# Fitting a nanobody to ribosome hibernation promoting factor

How does a binder cover a surface where aromatic rings sit among charged side chains? This site on ribosome hibernation promoting factor mixes tyrosines and small helical residues with acids and lysines, so burying its nonpolar parts risks stripping water from its polar ones.

The target sequence: MQIEVHGQNIEVTDALRSYVEEKMTRLGRHGTRGELRVQLRVDKPDHRAEGNLKLPGGDYHADASAQTMYAAIDLLVDKLDRLLIKHKEKLTDHRRGDNPTRDGTFG

The starting nanobody: QVQLQESGGGLVQAGGSLRLSCAASGYNFSDYVMAWYRQAPGKEREFVAAILPNGFPLYADSVKGRFTISRDNAKNTVYLQMNSLKPEDTAVYYCAAEPDYYIDEEAYWGQGTQVTVSS

In silico complex, binder last:
């Protein structure tokens, strides 16, 4: 996953950039190659994190706001993670099979 | 107004360990992102580690797995445990308090502590 981080009206500190990269790196565990652009903005007291995710087979957008930038990034990551899960399910729906018994039926 | 005082630097053999401390004076230490940076002679200052108010740690790739950052909000102190030290870790280490998500707020910096790793 290629990740870019930009501040719209803030300077992105090394800690803030590291946080974005650390949180967004977990999105790569889905095995999907893509490009993620993260834009960070502050409209006091709100902190907004916006993500544009370009994947093979689709482009996705999400944003989140919170009282701190780090919290906004956390919310954004959760939204992007859910979008990636749905994207992968769409790509693998034929293979997924229809096995609703999952409470430990098979190890 | 925040003042930062680093301690714990010194000379250590390669493979050894040091623990750096950064004591903060002022108010609202628990609201700051605390960070460690380092600068070797002839090089630009580089990010080492940071720890968020909620305790989430961040590390540069070059120190991941060897260094551990922690904070004690009751003592207004942040720590950097440095294990498996290498000569490449030789630098002046600076503590910083980053209160801001805003371009117009300044970080607070300590004066630095020298870490020297002999081979």
């Amino acid at each position: 996953m290629q990740i870019e981080v930009h501040g719209q009206n803030i300077e992105v500190t090394d800690a803030l950039r590291s946080y974005v990269e650390e949180k967004m790196t977990r999105l790569g565990r889905h095995g999907t190659r893509g490009e993620l652009r993260v834009q960070l903005r502050v409209d006091k007291p709100d902190h907004r994190a916006e993500g544009n995710l370009k994947l093979p087979g689709g482009d996705y957008h999400a944003d989140a706001s919170a009282q701190t930038m780090y919290a906004a990034i956390d919310l954004l990551v959760d939204k992007l993670d859910r979008l990636l899960i749905k994207h992968k399910e769409k790509l693998t729906d034929h293979r997924r099979g229809d096995n609703p018994t999952r409470d430990g039926t098979f190890g | 107004q925040v003042q930062l005082q680093e301690s714990g630097g010194g000379l250590v053999q390669a493979g050894g360990s040091l623990r750096l401390s950064c004591a903060a004076s002022g108010y609202n230490f628990s609201d700051y992102v605390m960070a460690w940076y380092r600068q070797a002679p002839g090089k630009e200052r580089e990010f080492v580690a940071a720890i968020l108010p909620n305790g989430f740690p961040l590390y540069a790739d070059s120190v991941k797995g060897r260094f551990t950052i922690s904070r004690d909000n009751a003592k207004n102190t942040v720590y950097l445990q440095m294990n498996s030290l290498k000569p490449e870790d030789t630098a002046v280490y600076y503590c910083a308090a980053e209160p801001d998500y805003y371009i117009d707020e300044e970080a607070y910096w300590g004066q630095g502590t020298q870490v020297t790793v002999s081979s």

All structures and binding effects here are computed, not measured. Numbering runs sequentially along each chain, without an antibody scheme.

At the start, the nanobody's CDR2 loop and framework lie along the target helix spanning Asp14 to Lys23. CDR1 touches target Tyr70, and CDR3 reaches target Val42, Lys44 and His47.

## 1. What does L58I+E98Y+Y102F+D104E do?

This design ranks far worse than the start. Binder Leu58 originally rests on the target helix and Tyr102 on target Val42 and Lys44, while Glu98 and Asp104 make little or no contact. The variant cannot be placed reliably, and no single swap can be blamed.

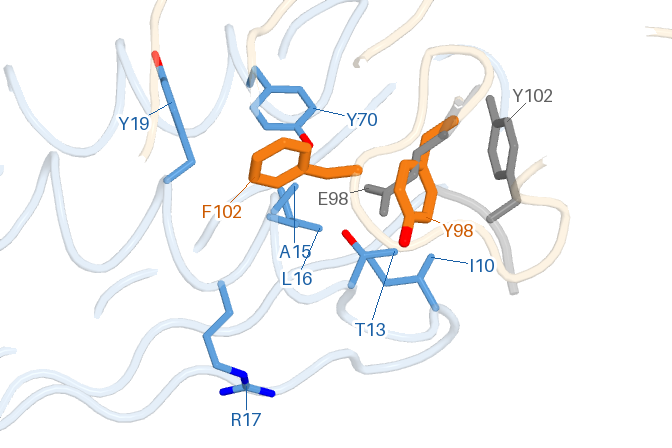
Y102F and E98Y are overlaid on the earlier pose near target Thr13 and Tyr70, with old side chains gray, new ones orange and target residues blue. Each close-up shows one of several predicted models, with close polar atoms joined by dashes; the discussion ignores those that don't recur across predictions.

## 2. How does L52I fare in CDR2?

L52I is predicted to be beneficial and becomes the running best. Both side chains sit against target Tyr19 and Tyr70, but binder Tyr37 now hydrogen-bonds to target Asp14, and CDR3 adds contacts with target Tyr70 and Val42. The different branching may adjust how the nanobody sits.

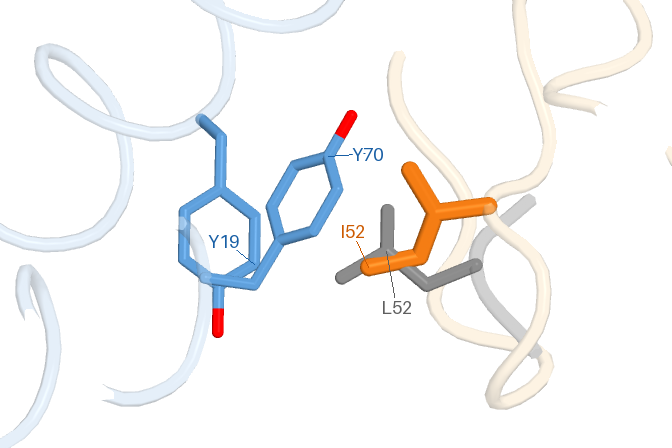
L52I is shown beside target Tyr19 and Tyr70.

## 3. What follows from I52L+D100Q+I103P+A107Y?

The modelled interaction gets stronger, and all four swaps carry forward, including the return to Leu52. Where binder Ile103 met target Ile10, Pro103 also reaches Leu16 and Val42. Binder Tyr107 picks up target Thr13, while position 100 trades target Tyr70 for a light touch on Thr68.

The nanobody shifts, and its Tyr101 now hydrogen-bonds to target His47 through the backbone. Proline may help shape the loop, but its contribution is not isolated.

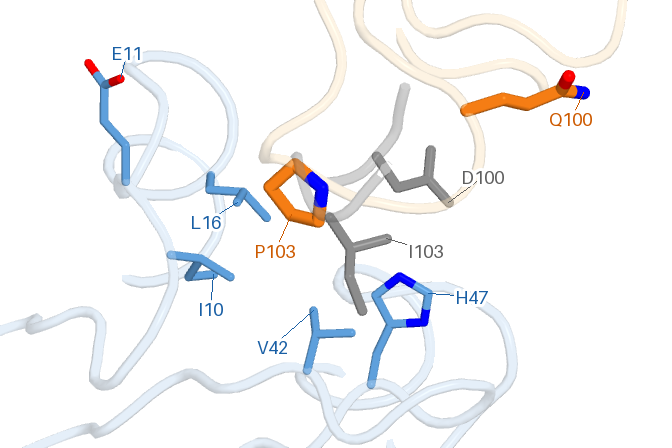
I103P and D100Q appear with target Ile10, Leu16 and Val42, the old binder overlaid on the new pose.

## 4. What happens with L52W?

L52W makes the nanobody far less likely to bind, by the model. Binder Leu52 fits against target Tyr19 and Tyr70, whereas tryptophan yields no dependable arrangement. Its double ring is probably too large for that space.

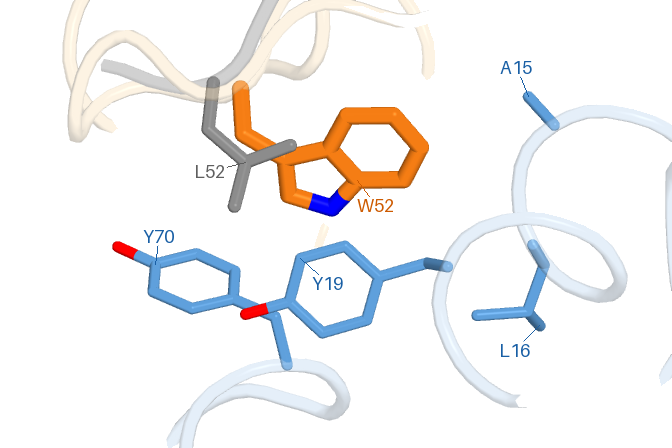
L52W is shown with target Ala15, Leu16, Tyr19 and Tyr70.

## 5. What does Y102F do alone?

Y102F ranks worse than the running best. Binder Tyr102 lies against target Val42, Lys44, Pro45 and His47, but phenylalanine only grazes Val42 and His47. The hydroxyl may help seat the ring on this partly polar patch, though no specific hydrogen bond accounts for it.

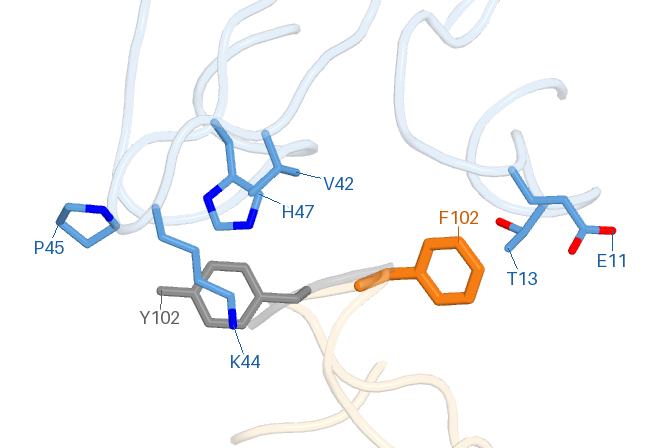
Y102F appears among target Val42, Lys44, Pro45 and His47.

## 6. How does L58Y compare?

L58Y is predicted to be strongly deleterious. Binder Leu58 nestles among target Ala15, Ser18, Tyr19 and Glu22, on successive helical turns. With tyrosine the model finds no convincing placement, suggesting that the ring crowds the helix.

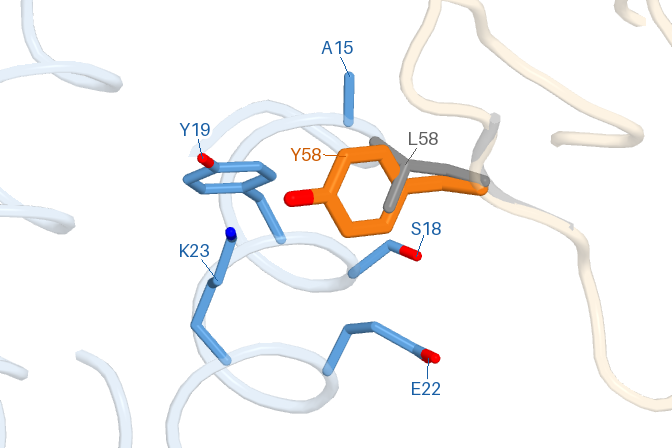
L58Y is overlaid on the earlier pose beside target Ala15, Ser18, Tyr19 and Glu22.

## 7. What comes of D104G in CDR3?

D104G ranks better and becomes the running best. Binder Asp104 has no stable partner, and glycine only brushes target Glu11 and Thr13. The gain may come from removing a negative charge near that glutamate, or from letting the loop turn more easily.

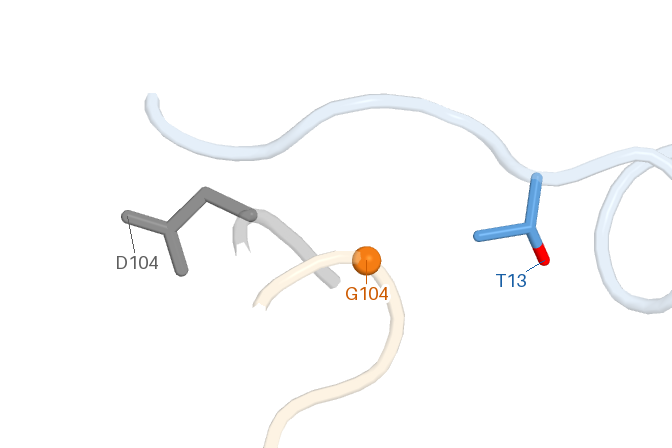
D104G is shown near target Thr13, with the old binder overlaid on the new pose.

## 8. Does Y101R make a difference?

Y101R is predicted to be neutral, so tyrosine stays. Binder Tyr101 leans on target Gln67 and Thr68. Arg101 makes a backbone hydrogen bond to target His47, and binder Gln100 gains contact with target Tyr70. A backbone bond need not depend on the side chain, which may explain the tolerance.

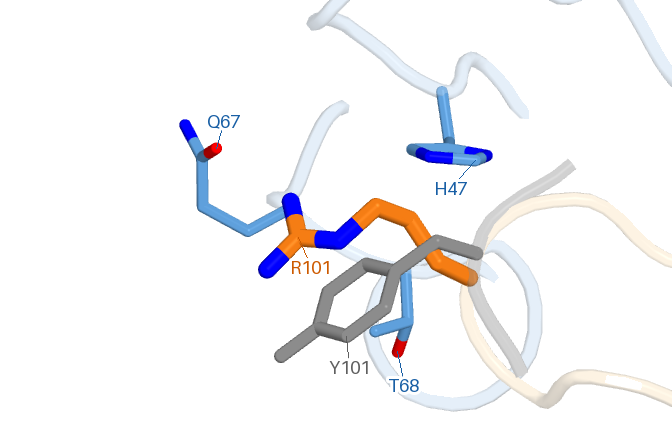
Y101R appears beside target His47, Gln67 and Thr68.

## 9. Where does L52W+Y102V land?

The pair ranks far worse. No reliable complex remains to preserve binder Leu52's contacts with the target tyrosines, or Tyr102's with target Val42, Lys44 and His47. L52W was strongly unfavorable alone and could suffice, leaving valine's effect unknown.

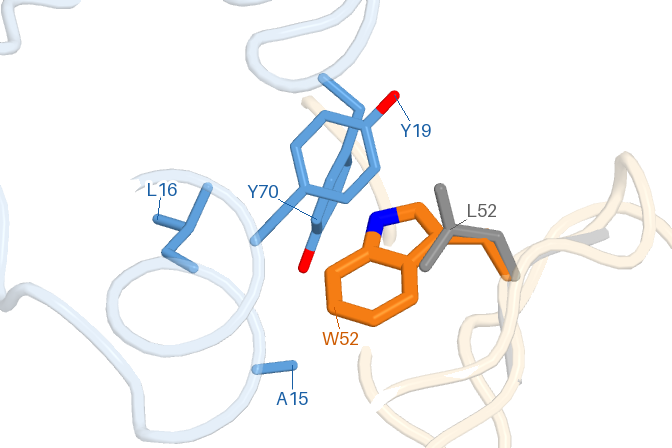
L52W is overlaid on the earlier pose near target Tyr19 and Tyr70.

## 10. What is the effect of N28T+P99N?

This design is more likely to bind, by the model, and both swaps join the running best. Neither position, in CDR1 and CDR3 respectively, holds a target contact before or after. Binder Gln100 gains contact with target Tyr70, hinting at a loop adjustment, but the contacts do not settle the cause.

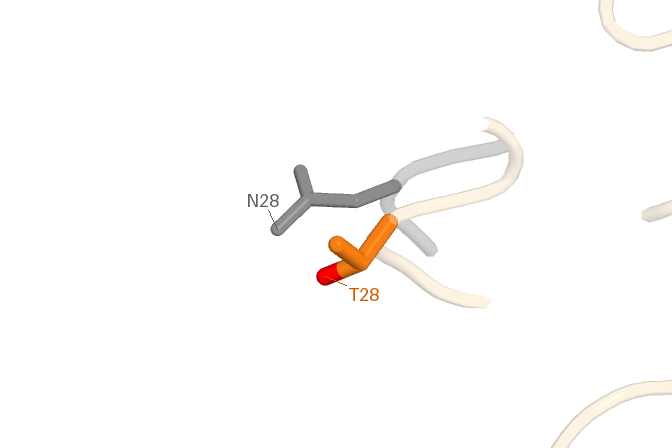
N28T is shown with no target residue close enough to draw.

## 11. How does E105D fare?

E105D ranks about the same and is not kept. Either acid at this CDR3 position forms a salt bridge with target Lys44, so side-chain length seems to matter little here.

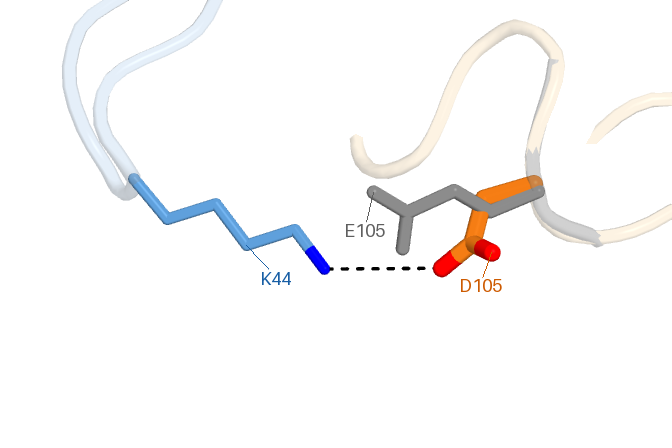
E105D is shown with target Lys44.

## 12. What does G104S change?

G104S leaves the modelled interaction about as strong, and glycine stays. Serine sits more firmly against target Glu11. Binder Glu98 gains packing against target Tyr70, while binder Pro103 exchanges target His47 for Leu16. Both small, uncharged residues appear to suit position 104.

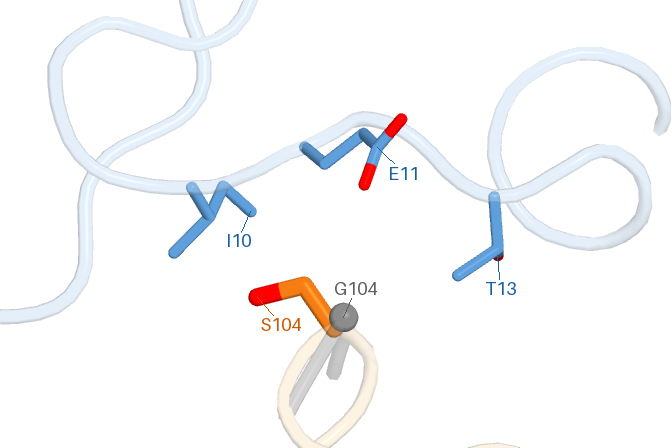
G104S appears near target Ile10, Glu11 and Thr13.

## 13. What happens with F56N+Y59F+E98I+Y102R?

The modelled interaction gets much weaker. Asn56 loses binder Phe56's contacts with target Tyr19, Glu22 and Lys23, and Ile98 loses binder Glu98's hydrogen bonds to target Thr13 and Tyr70. Binder Arg102 brings positive charge close to target Lys44, while position 59 still just skims target Ser18. Several of these changes could contribute.

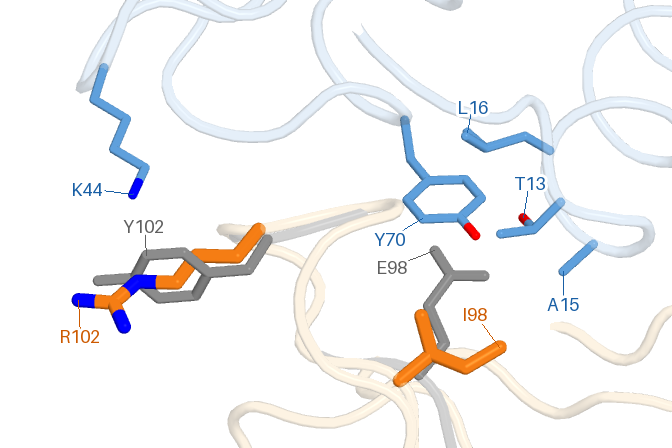
E98I and Y102R are shown with target Thr13, Lys44 and Tyr70.

## 14. How does L52W+L58H compare?

By the model, this pair is far less likely to bind. Both binder leucines normally meet target Tyr19, and with aromatic rings in their place the nanobody has no trustworthy position. Histidine's effect cannot be separated from tryptophan's.

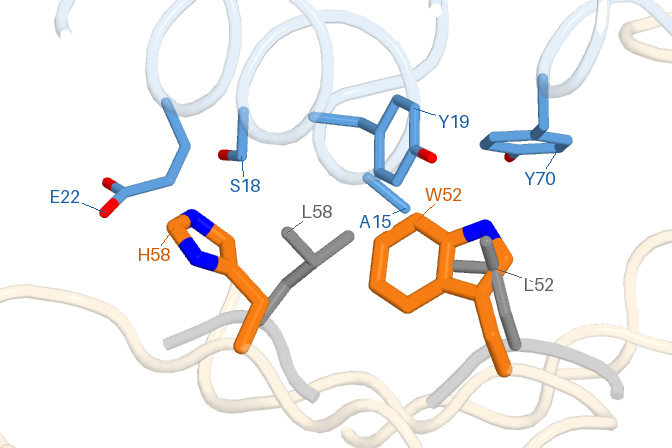
L58H and L52W appear with target Ser18, Tyr19, Glu22 and Tyr70.

## 15. What does E98Q+E105D do?

The combination is predicted to be neutral and is not carried forward. Binder Gln98 only grazes target Thr13, giving up the hydrogen bonds to it and to target Tyr70. Binder Asp105 lacks the salt bridge to target Lys44 this time, and some packing elsewhere disappears. These losses do not explain the unchanged rank, but they suggest those polar links are dispensable.

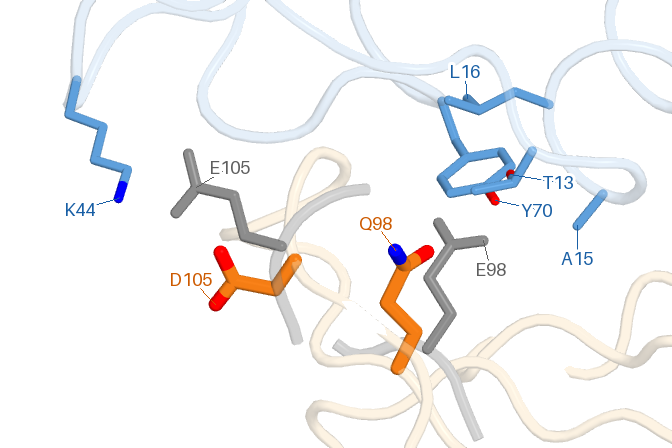
E98Q and E105D are shown with target Thr13, Lys44 and Tyr70.

## 16. What comes of L58K?

L58K ranks far worse. Binder Leu58's fit against target Ala15, Ser18, Tyr19 and Glu22 gives way to an uncertain complex. Although lysine could in principle pair with that glutamate, the spot seems to favor a compact nonpolar group.

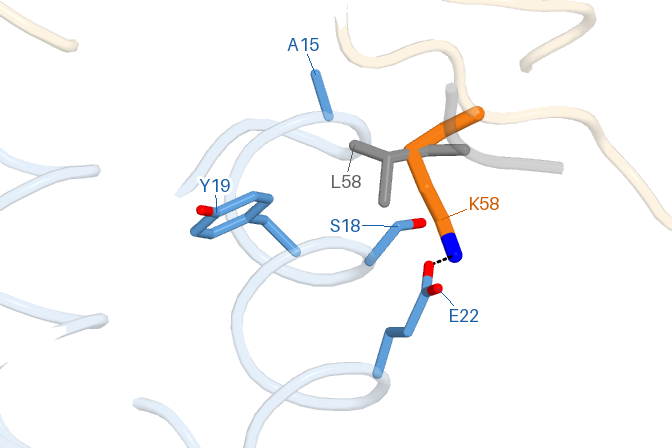
L58K appears beside target Ala15, Ser18, Tyr19 and Glu22.

## 17. Where does V33I+Y59S+Y101L+P103L land?

Together these swaps are predicted to be strongly deleterious. Binder positions 33 and 59 keep their contacts, but Leu101 loses the backbone hydrogen bond to target His47, and position 103 moves from target His47 to Met69. Binder Glu98 also loses its hydrogen bonds. A rearranged CDR3 is a plausible cause, with no one swap singled out.

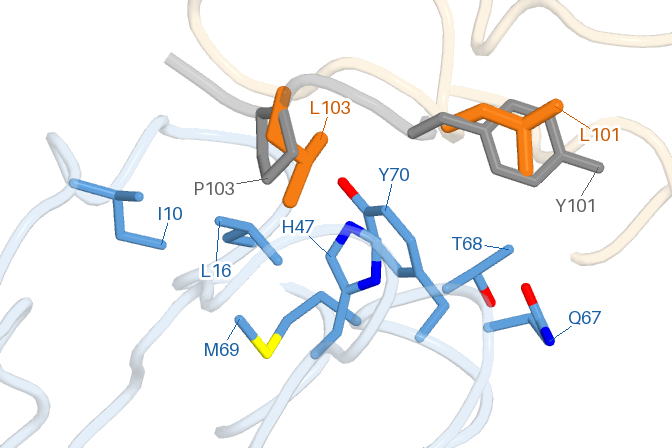
P103L and Y101L are shown with target His47, Gln67, Thr68 and Met69.

## 18. Does D31N make a difference?

D31N ranks level with the running best, which stays. Neither residue at this CDR1 position engages the target steadily, consistent with its charge mattering little.

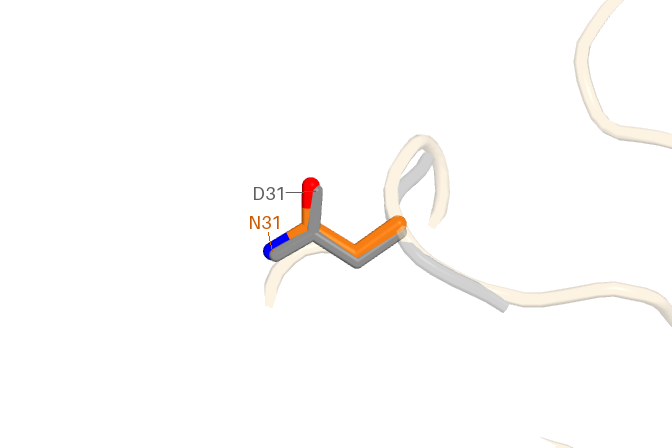
D31N is shown with no target residue near enough to draw.

## 19. What follows from F56H+L58I?

The design ranks worse and is not kept. Binder His56 still meets target Tyr19 and hydrogen-bonds to Glu22, but loses Lys23. Binder Ile58 retains target Ser18 and Tyr19 while losing Ala15 and Glu22. The new hydrogen bond apparently does not repay the reduced coverage of the helix.

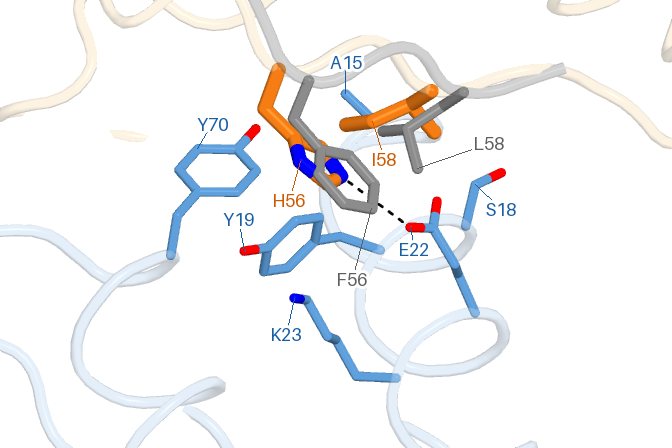
L58I and F56H appear with target Ala15, Ser18, Tyr19, Glu22 and Lys23.

## What this target wants from a binder

The overall best is design 10, which carries N28T+P99N+D100Q+I103P+D104G+A107Y. It ranks far better than the start, and its interface is predicted with confidence.

Its sequence: QVQLQESGGGLVQAGGSLRLSCAASGYTFSDYVMAWYRQAPGKEREFVAAILPNGFPLYADSVKGRFTISRDNAKNTVYLQMNSLKPEDTAVYYCAAENQYYPGEEYYWGQGTQVTVSS

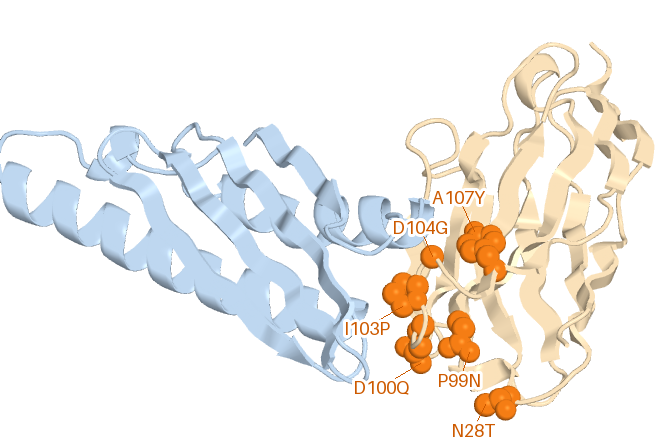
The whole complex shows the target in pale blue and the binder in pale orange, with side chains that differ from the start as orange spheres.

The predictions favor a closely fitted nonpolar surface around target Tyr19 and Tyr70. On the binder, that means leucine or isoleucine at 52, leucine at 58 and probably phenylalanine at 56, with Val33 alongside. Framework Tyr37 and Phe47 cover target Asp14.

In CDR3, they favor tyrosine at 102 against target Lys44, a small uncharged residue at 104, and a loop shape that brings Pro103 and a backbone hydrogen bond from position 101 to target His47. The polar links from binder Glu98 and Glu105 appear more negotiable.

The predictions argue most clearly against tryptophan at binder position 52, tyrosine or lysine at 58, and removing the hydroxyl at 102. Positive charge beside target Lys44 is also suspect, though it appears only among other swaps.